# Side-chain requirements of a minibinder against YajD

The target was the putative HNH nuclease YajD from Bifidobacterium.

Target sequence: MPGKPRARCSHPGCTLKAVRDGLCDRHQRQPWQHPSAHTRMRAEYSAEWRRVRCFVLERDHHACRRCGRTGCHIVDHIIPIGAGGAFLDPNNCQTLCEQCNDWKNADDRRRYPKIFH

Starting minibinder: MSEEEYERLYREARAFAREFDRLYRRAEREGREAQRELERYFRFVLSYFAPQPDGLDLFFEILEEL

In silico complex, binder last:
């Protein structure tokens, strides 16, 4: 049931509806962008990551997005966090099997060489 | 994941979690420079563990136990 209307995303120029913290899914803050005095990494981001991970696995039916193998439990960031990819945006997450995860990591090293040594 | 790979990941996650906890406590007491150091370290930790199977889950599990 709808409750109160959602506010609009507060990112400059964005017209999407806010879904959390006054921002749309695309503009959610990274953990390091919150005011540090009240950042609670031990509880807040652990719980949020678990929710995103579980959501992504269910969205993908525990099937690898690259090869279709079922029974997968790995959630990969499509744009790596080190390259600026969003940590908690489900649209930047995909389920992969272990073999495709290995392939993706090698591919990321090729695409983003500065962040890998 | 092999048992050896898991044991290595566990040791690393424990070390990173202890350092995160130290920097977090320092950031609570000190000014913006300590807060920025914590933020840089956290981004590095995420970048290090995210590519590893279940790496972020393990890091956060250990961090919650400290």
């Amino acid at each position: 049931m709808p409750g109160k209307p959602r506010a609009r995303c507060s990112h400059p120029g964005c017209t999407l509806k806010a879904v959390r913290d006054g921002l749309c899914d695309r503009h959610q803050r990274q953990p390091w962008q919150h005011p540090s005095a009240h950042t609670r990494m031990r509880a807040e981001y652990s719980a949020e990551w678990r929710r995103v991970r579980c959501f992504v696995l269910e969205r993908d039916h525990h099937a690898c997005r690259r090869c279709g193998r079922t029974g997968c439990h790995i959630v990969d960031h499509i744009i790596p966090i080190g390259a600026g990819g969003a940590f908690l945006d489900p649209n930047n997450c995909q389920t992969l099997c272990e073999q495709c995860n290995d392939w993706k990591n090698a591919d990321d090293r090729r695409r983003y060489p500065k962040i890998f040594h | 994941m092999s048992e050896e790979e898991y044991e290595r990941l566990y040791r690393e996650a424990r070390a990173f979690a202890r350092e995160f906890d130290r920097l977090y406590r320092r950031a609570e007491r000190e000014g913006r420079e300590a807060q920025r150091e914590l933020e840089r370290y956290f981004r590095f930790v995420l970048s290090y563990f995210a590519p590893q199977p279940d790496g972020l889950d393990l890091f956060f599990e250990i961090l919650e136990e400290l």

All structures and changes in binding described here were computed, and none was observed experimentally.

## The aromatic patch around target Tyr45 and Trp49

The first mutant carried Phe60Gln, in the binder's third helix, where the phenyl ring had rested against target Tyr45, Ser46, Trp49 and Phe87. Predicted binding was greatly reduced, and the complex could not be modelled reliably. A flexible, polar amide was probably a poor partner for this largely aromatic surface.

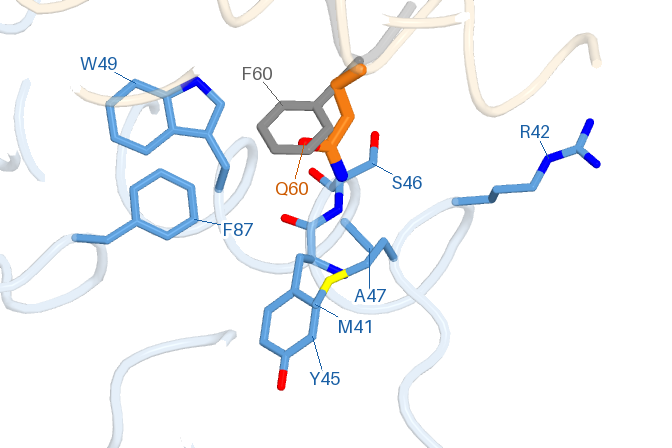
Phe60Gln overlaid on the earlier pose near target Tyr45, Ser46, Trp49 and Phe87, with the old side chain gray, the new one orange and target residues blue. Here and below, any dashes link polar atoms that lie close in one sampled model; some don't hold up in repeat predictions, and the text doesn't count them.

Phe60Tyr kept the ring that met this patch and added a hydroxyl. It came out far behind the starting design in the prediction, with no dependable binding geometry. The site may have lacked room for the hydroxyl, or a partner for it.

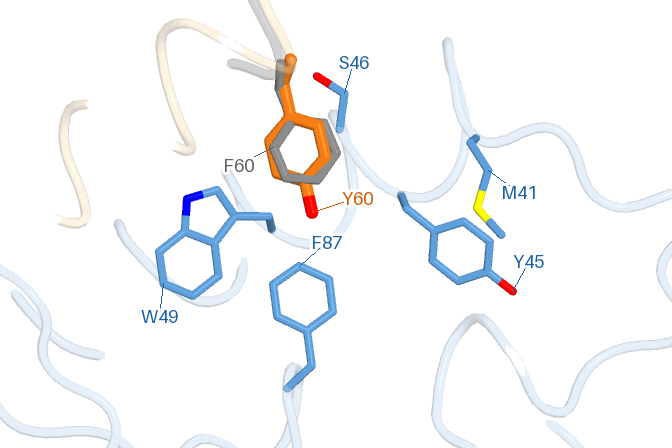
Phe60Tyr overlaid on the earlier pose beside target Tyr45, Trp49 and Phe87.

Phe60Met exchanged the same ring for a flexible, nonpolar chain. The mutation was expected to hurt severely, and the binder's placement became uncertain. Hydrophobicity alone seemed insufficient, suggesting that the ring's flat shape mattered.

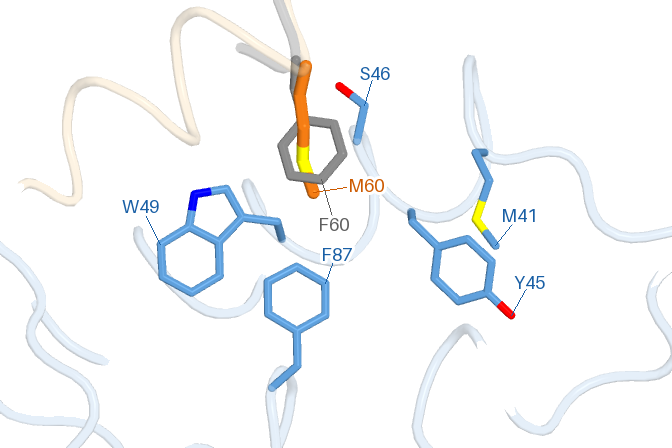
Phe60Met overlaid on the earlier pose near target Tyr45, Trp49 and Phe87.

## The edge at target Trp32 and the binder's third helix

Gln35Tyr altered a position in the binder's second helix that had no persistent contact with the target. Predicted binding was essentially unchanged, and the starting sequence remained the working design. The tyrosine lay against target Trp32 and Gln33, and the binder shifted, bringing its Tyr24 and Leu38 onto Trp32 as well. However, binder Pro51, Pro53 and Asp54 lost contacts with target Asn101, Ile74 and Arg53, respectively, which may have cancelled the gain.

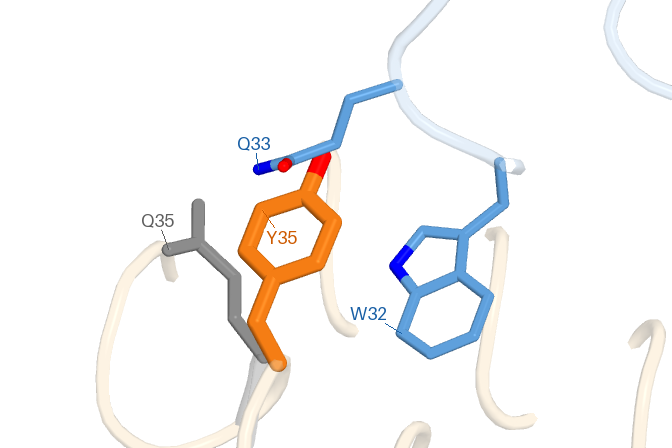
Gln35Tyr beside target Trp32 and Gln33, with the old binder overlaid on the new pose.

The next mutant combined Gln35His, Leu56Trp and Glu64Gln. Binder Leu56 had contacted target Trp49 and Phe87, while binder Glu64 had hydrogen-bonded to target Ser46 and formed a salt bridge with Arg50. The combination was expected to reduce affinity sharply and yielded no trustworthy pose. Crowding by the tryptophan was plausible, but the effects could not be separated.

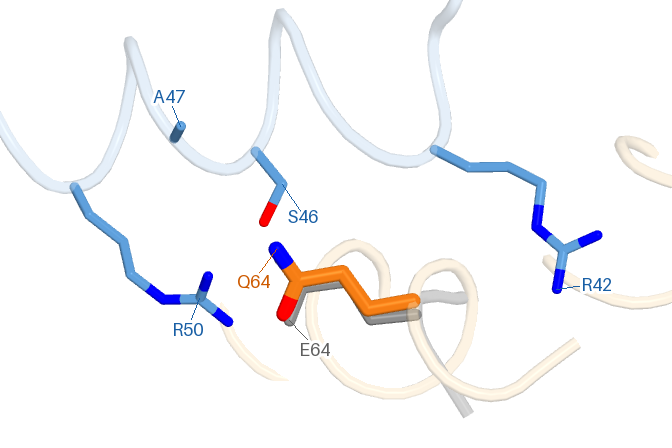
Glu64Gln overlaid on the earlier pose near target Ser46 and Arg50.

Gln35Asn, Asp54Glu and Phe60Leu were then introduced together. Binder Gln35 had been free of lasting contacts, Asp54 had paired with target Arg53 and His73, and Phe60 had occupied the aromatic patch. The mutant fell far behind in the prediction and could not be placed with confidence. Loss of the ring would fit the earlier results, although leucine was not tested alone.

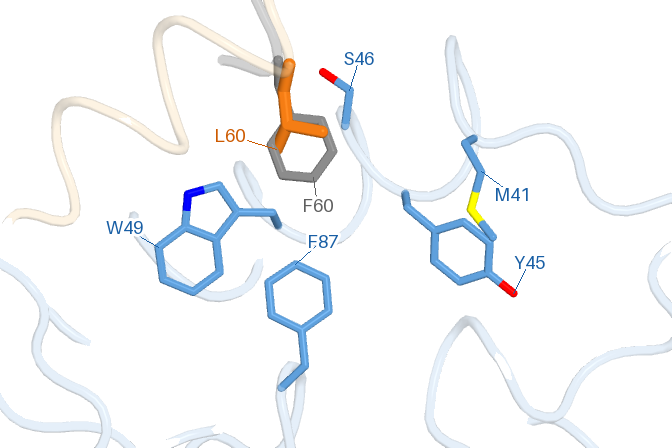
Phe60Leu overlaid on the earlier pose near target Tyr45, Trp49 and Phe87.

Phe60Ser put a small hydroxyl-bearing side chain where the ring had met target Tyr45 and Trp49. Predicted binding dropped steeply, and the pose was unresolved. Serine was presumably too short and polar to cover these rings.

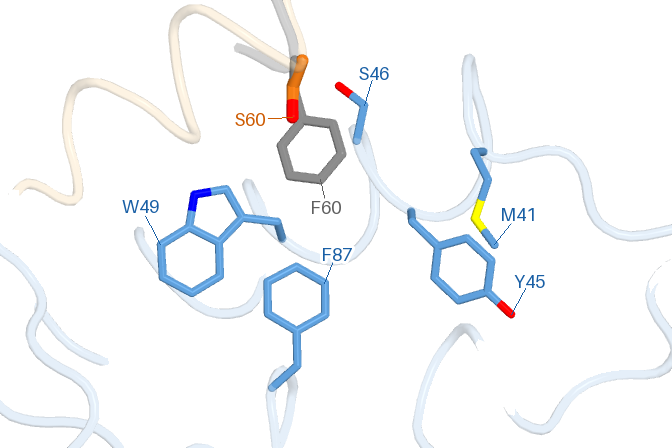
Phe60Ser overlaid on the earlier pose near target Tyr45, Trp49 and Phe87.

Phe60Asp presented a negative charge to the same aromatic residues. It was expected to hurt greatly, and no reliable complex emerged. Beyond losing the ring's contacts, the binder would probably have had to strip water from a carboxylate to dock there.

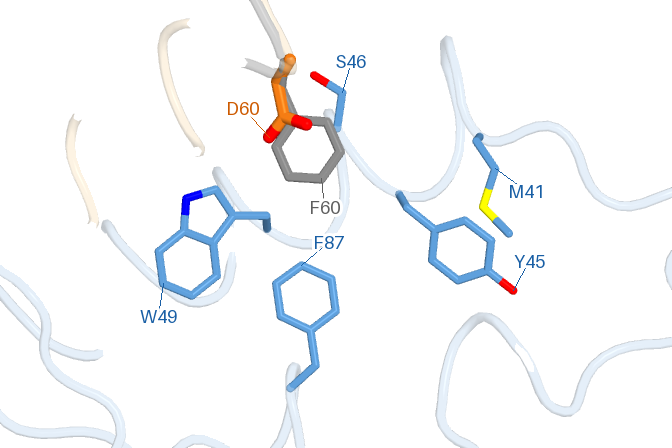
Phe60Asp overlaid on the earlier pose near target Tyr45, Trp49 and Phe87.

## The flanks of the aromatic patch

Phe42Trp and Asp54Trp enlarged a side chain in each of the binder's second and third helices. Phe42 had lain against target Met41 and Tyr45, and Asp54 had formed a salt bridge with target Arg53 and a hydrogen bond with His73. Predicted binding was reduced, and the docking was uncertain. Either bulky indole might have been hard to accommodate.

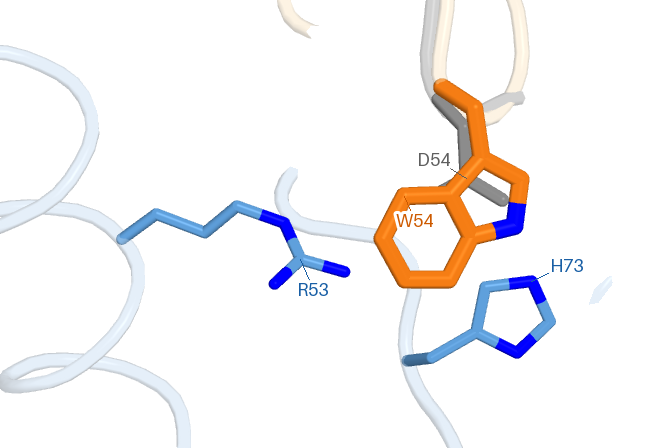
Asp54Trp overlaid on the earlier pose beside target Arg53 and His73.

Gln35Glu and Glu64Arg added a charge at a position without steady contacts and reversed the one that had engaged target Ser46 and Arg50. This mutant came out about level in the prediction and was not retained. Binder Glu35 still found no lasting partner, while Arg64 contacted target His38 in a shifted pose. Binder Phe20 and Tyr24 reached target Trp32, but binder Pro51 and Pro53 lost Asn101 and Ile74 on the target. The salt bridge to Arg50 thus appeared dispensable if the binder could reposition.

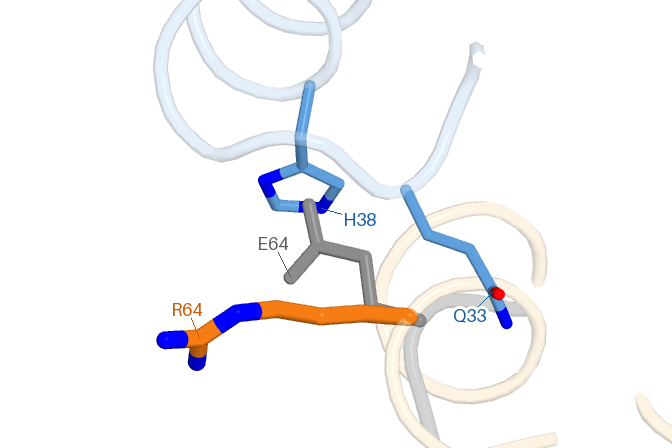
Glu64Arg with target Gln33 and His38, the old binder overlaid on the new pose.

Asp54Arg and Glu64Asp changed the acids that had formed salt bridges with target Arg53 and Arg50, respectively. Predicted binding was greatly improved, and this mutant became the working design. Binder Asp64 kept the hydrogen bond to target Ser46 and the bridge to Arg50, while binder Arg54 lay against target His73, close to the like-charged Arg53. Elsewhere, binder Phe20 and Tyr24 gained contact with target Tyr45, and Tyr24 also with Met41. This added packing may have contributed, but the local contacts did not explain the gain, and neither mutation could be credited alone.

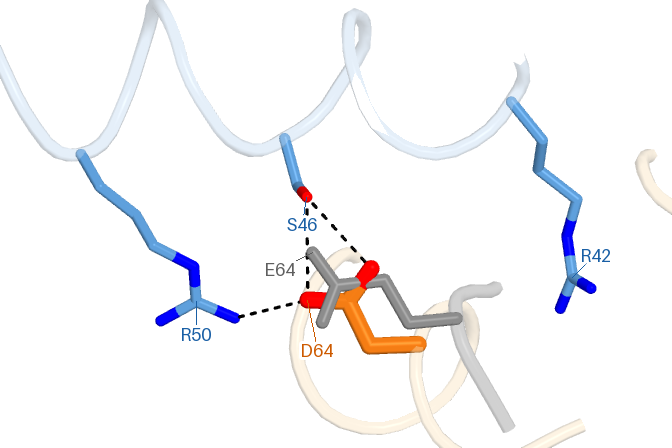
Glu64Asp near target Arg42, Ser46 and Arg50.

## The binder's second helix and neighbouring positions

Pro51Tyr replaced the proline at the end of the binder's second helix, whose backbone had hydrogen-bonded to target Asn105. It was expected to reduce affinity greatly relative to the new working design, and its pose was unreliable. The contacts offered no clear explanation, though a large ring in place of a rigid proline may have fitted poorly in this particular setting.

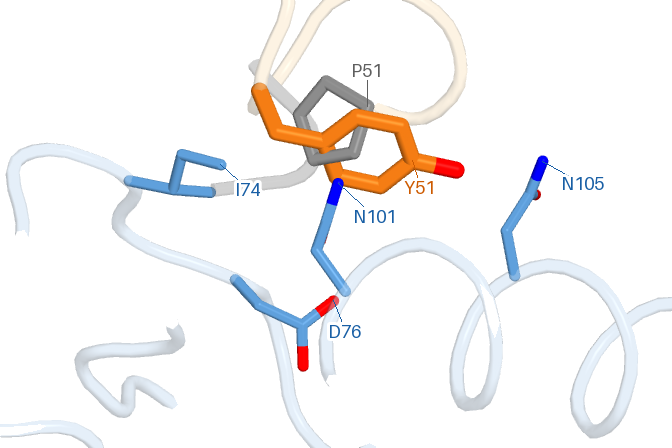
Pro51Tyr near target Ile74, Asp76, Asn101 and Asn105.

Ala27Asp, in the binder's first helix, was paired with Leu46Ile in the second. The backbone of Ala27 had hydrogen-bonded to target Thr39, and Leu46 had nestled against target Trp32, Ile81 and Phe87. The pair finished far behind in the prediction, without a credible docking arrangement. The added charge or isoleucine's branching near the helix backbone could each have been responsible.

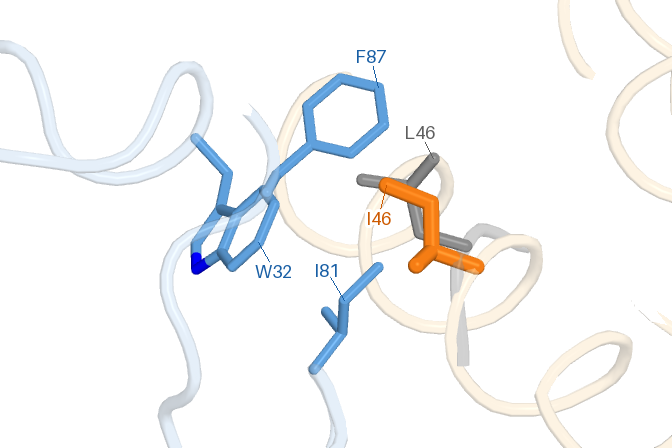
Leu46Ile overlaid on the earlier pose near target Trp32, Ile81 and Phe87.

Another mutant contained Phe42Leu, Glu61Asp and Asp64Tyr. In the working design, Phe42 had contacted target Tyr45 and Phe87, Glu61 had only grazed target Arg50, and Asp64 had bonded to target Ser46 and Arg50. Predicted binding was much reduced, and the binder's position was poorly defined. Removing an aromatic contact and a salt bridge together may have been too costly.

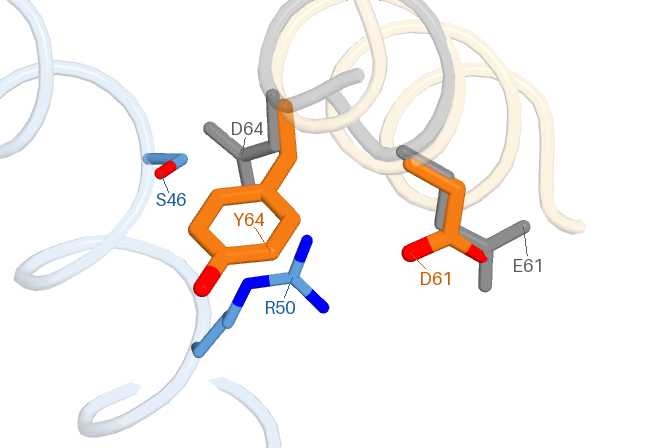
Asp64Tyr and Glu61Asp overlaid on the earlier pose beside target Ser46 and Arg50.

Gln35Ser and Phe60Trp shortened a side chain that by now hydrogen-bonded to target Thr39 and enlarged the ring on the aromatic patch. They were expected to hurt substantially, and no pose could be trusted. The indole may have been too large for the site, although the change at position 35 could also have contributed.

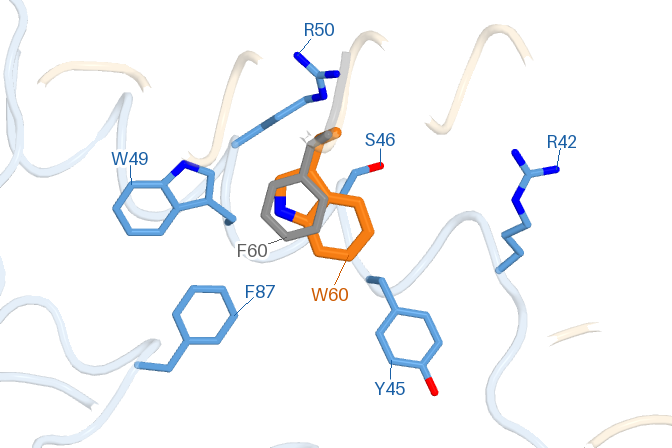
Phe60Trp overlaid on the earlier pose near target Tyr45, Ser46, Trp49 and Phe87.

## Target Ile81, Trp49 and Asn105

Ala50Asp, Pro51Tyr and Asp64Glu were made together. Binder Ala50 had only brushed target His77 and Ile81, the Pro51 backbone had bonded to target Asn105, and Asp64 had engaged target Ser46 and Arg50. The mutant came out ahead in the prediction and became the working design.

Binder Asp50 hydrogen-bonded to the backbone of target Ile81 and Gly82 and lay against Pro80, Ile81 and Phe116. Binder Tyr51 kept the backbone bond, and the restored Glu64 kept both partners. The pose shifted, bringing binder Pro53 onto target Asp76 and Asn101 and taking binder Arg43 and Leu46 off target Trp32. Backbone NH groups suit a short carboxylate, so Asp50 may have anchored the new arrangement, though it was not tested alone. Since Pro51Tyr had been unfavourable by itself, its effect evidently depended on the accompanying mutations.

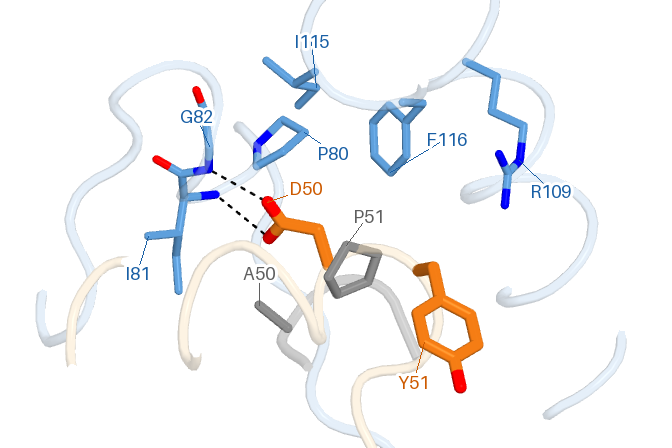
Ala50Asp and Pro51Tyr near target Pro80, Ile81, Gly82 and Phe116, with the old binder overlaid on the new pose.

Asp57Gln and Phe60Pro both fell in the binder's third helix. Asp57 had hydrogen-bonded to target Trp49 and formed a salt bridge with Arg53, beside the patch covered by binder Phe60. Predicted binding was severely reduced, leaving the complex ill-defined. The mutant lacked both the charge and the ring, and proline could also have distorted the helix.

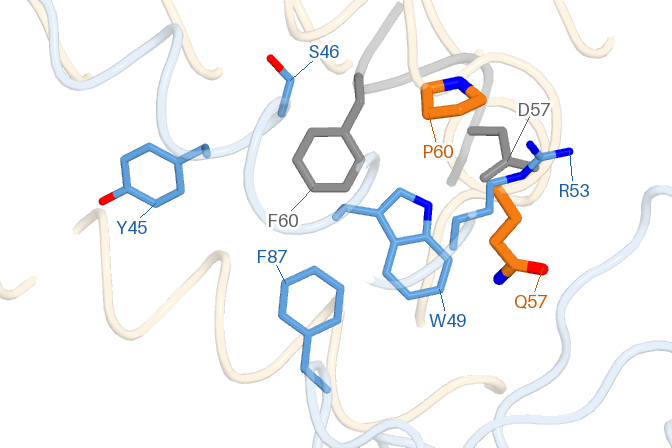
Phe60Pro and Asp57Gln overlaid on the earlier pose near target Tyr45, Trp49, Arg53 and Phe87.

Gln52Glu changed the loop between the binder's second and third helices, where glutamine had made only marginal contact with target Asn101 and Asn105. It was expected to enhance affinity and was retained. Glu52 hydrogen-bonded to both asparagines. A carboxylate is a strong acceptor for their amide groups, which probably outweighed repulsion from the nearby target Asp102.

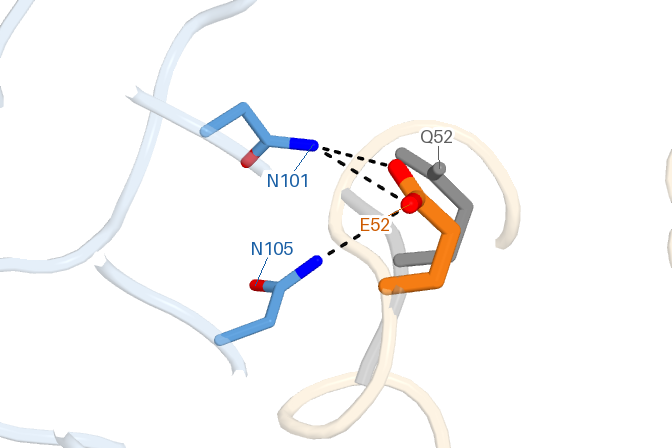
Gln52Glu beside target Asn101 and Asn105.

## What the target requires of a binder

This last mutant was the best design overall, with a confidently modelled interface and predicted binding far better than at the start. It carried Ala50Asp, Pro51Tyr, Gln52Glu and Asp54Arg, while position 64 had returned to glutamate.

Final sequence: MSEEEYERLYREARAFAREFDRLYRRAEREGREAQRELERYFRFVLSYFDYEPRGLDLFFEILEEL

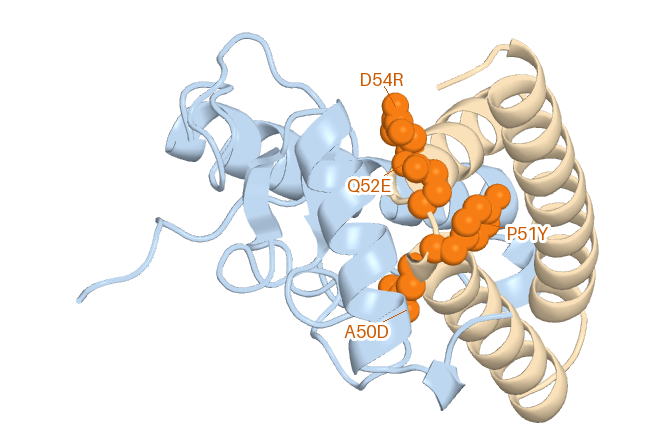
The final complex, with the target pale blue, the binder pale orange and side chains that differ from the start as orange spheres.

The predictions favoured phenylalanine at binder position 60, against target Tyr45, Ser46, Trp49 and Phe87. Every mutant that replaced it fared far worse, including the single changes to tyrosine and methionine. Binder Phe20, Phe42 and Leu46 extended this nonpolar contact across target Tyr45, Phe87 and Ile81, although Phe42 and Leu46 were varied only in combinations and Phe20 not at all.

Around this core, the favoured design placed carboxylates beside target donors and positive charges: Asp50 at the backbone of Ile81 and Gly82, Glu52 at Asn101 and Asn105, Asp57 at Trp49 and Arg53, and Glu64 at Ser46 and Arg50. Only Glu52 was shown to help the prediction on its own, and position 64 accepted either acid. Binder Arg54 ultimately formed a salt bridge with target Glu98, and binder Tyr51 contacted target Phe116.

The predictions argued against changing the size or polarity of the ring at position 60 and against introducing Tyr51 without its accompanying mutations. They also gave no reason to pursue extra packing on target Trp32 at the expense of contacts near Asn101.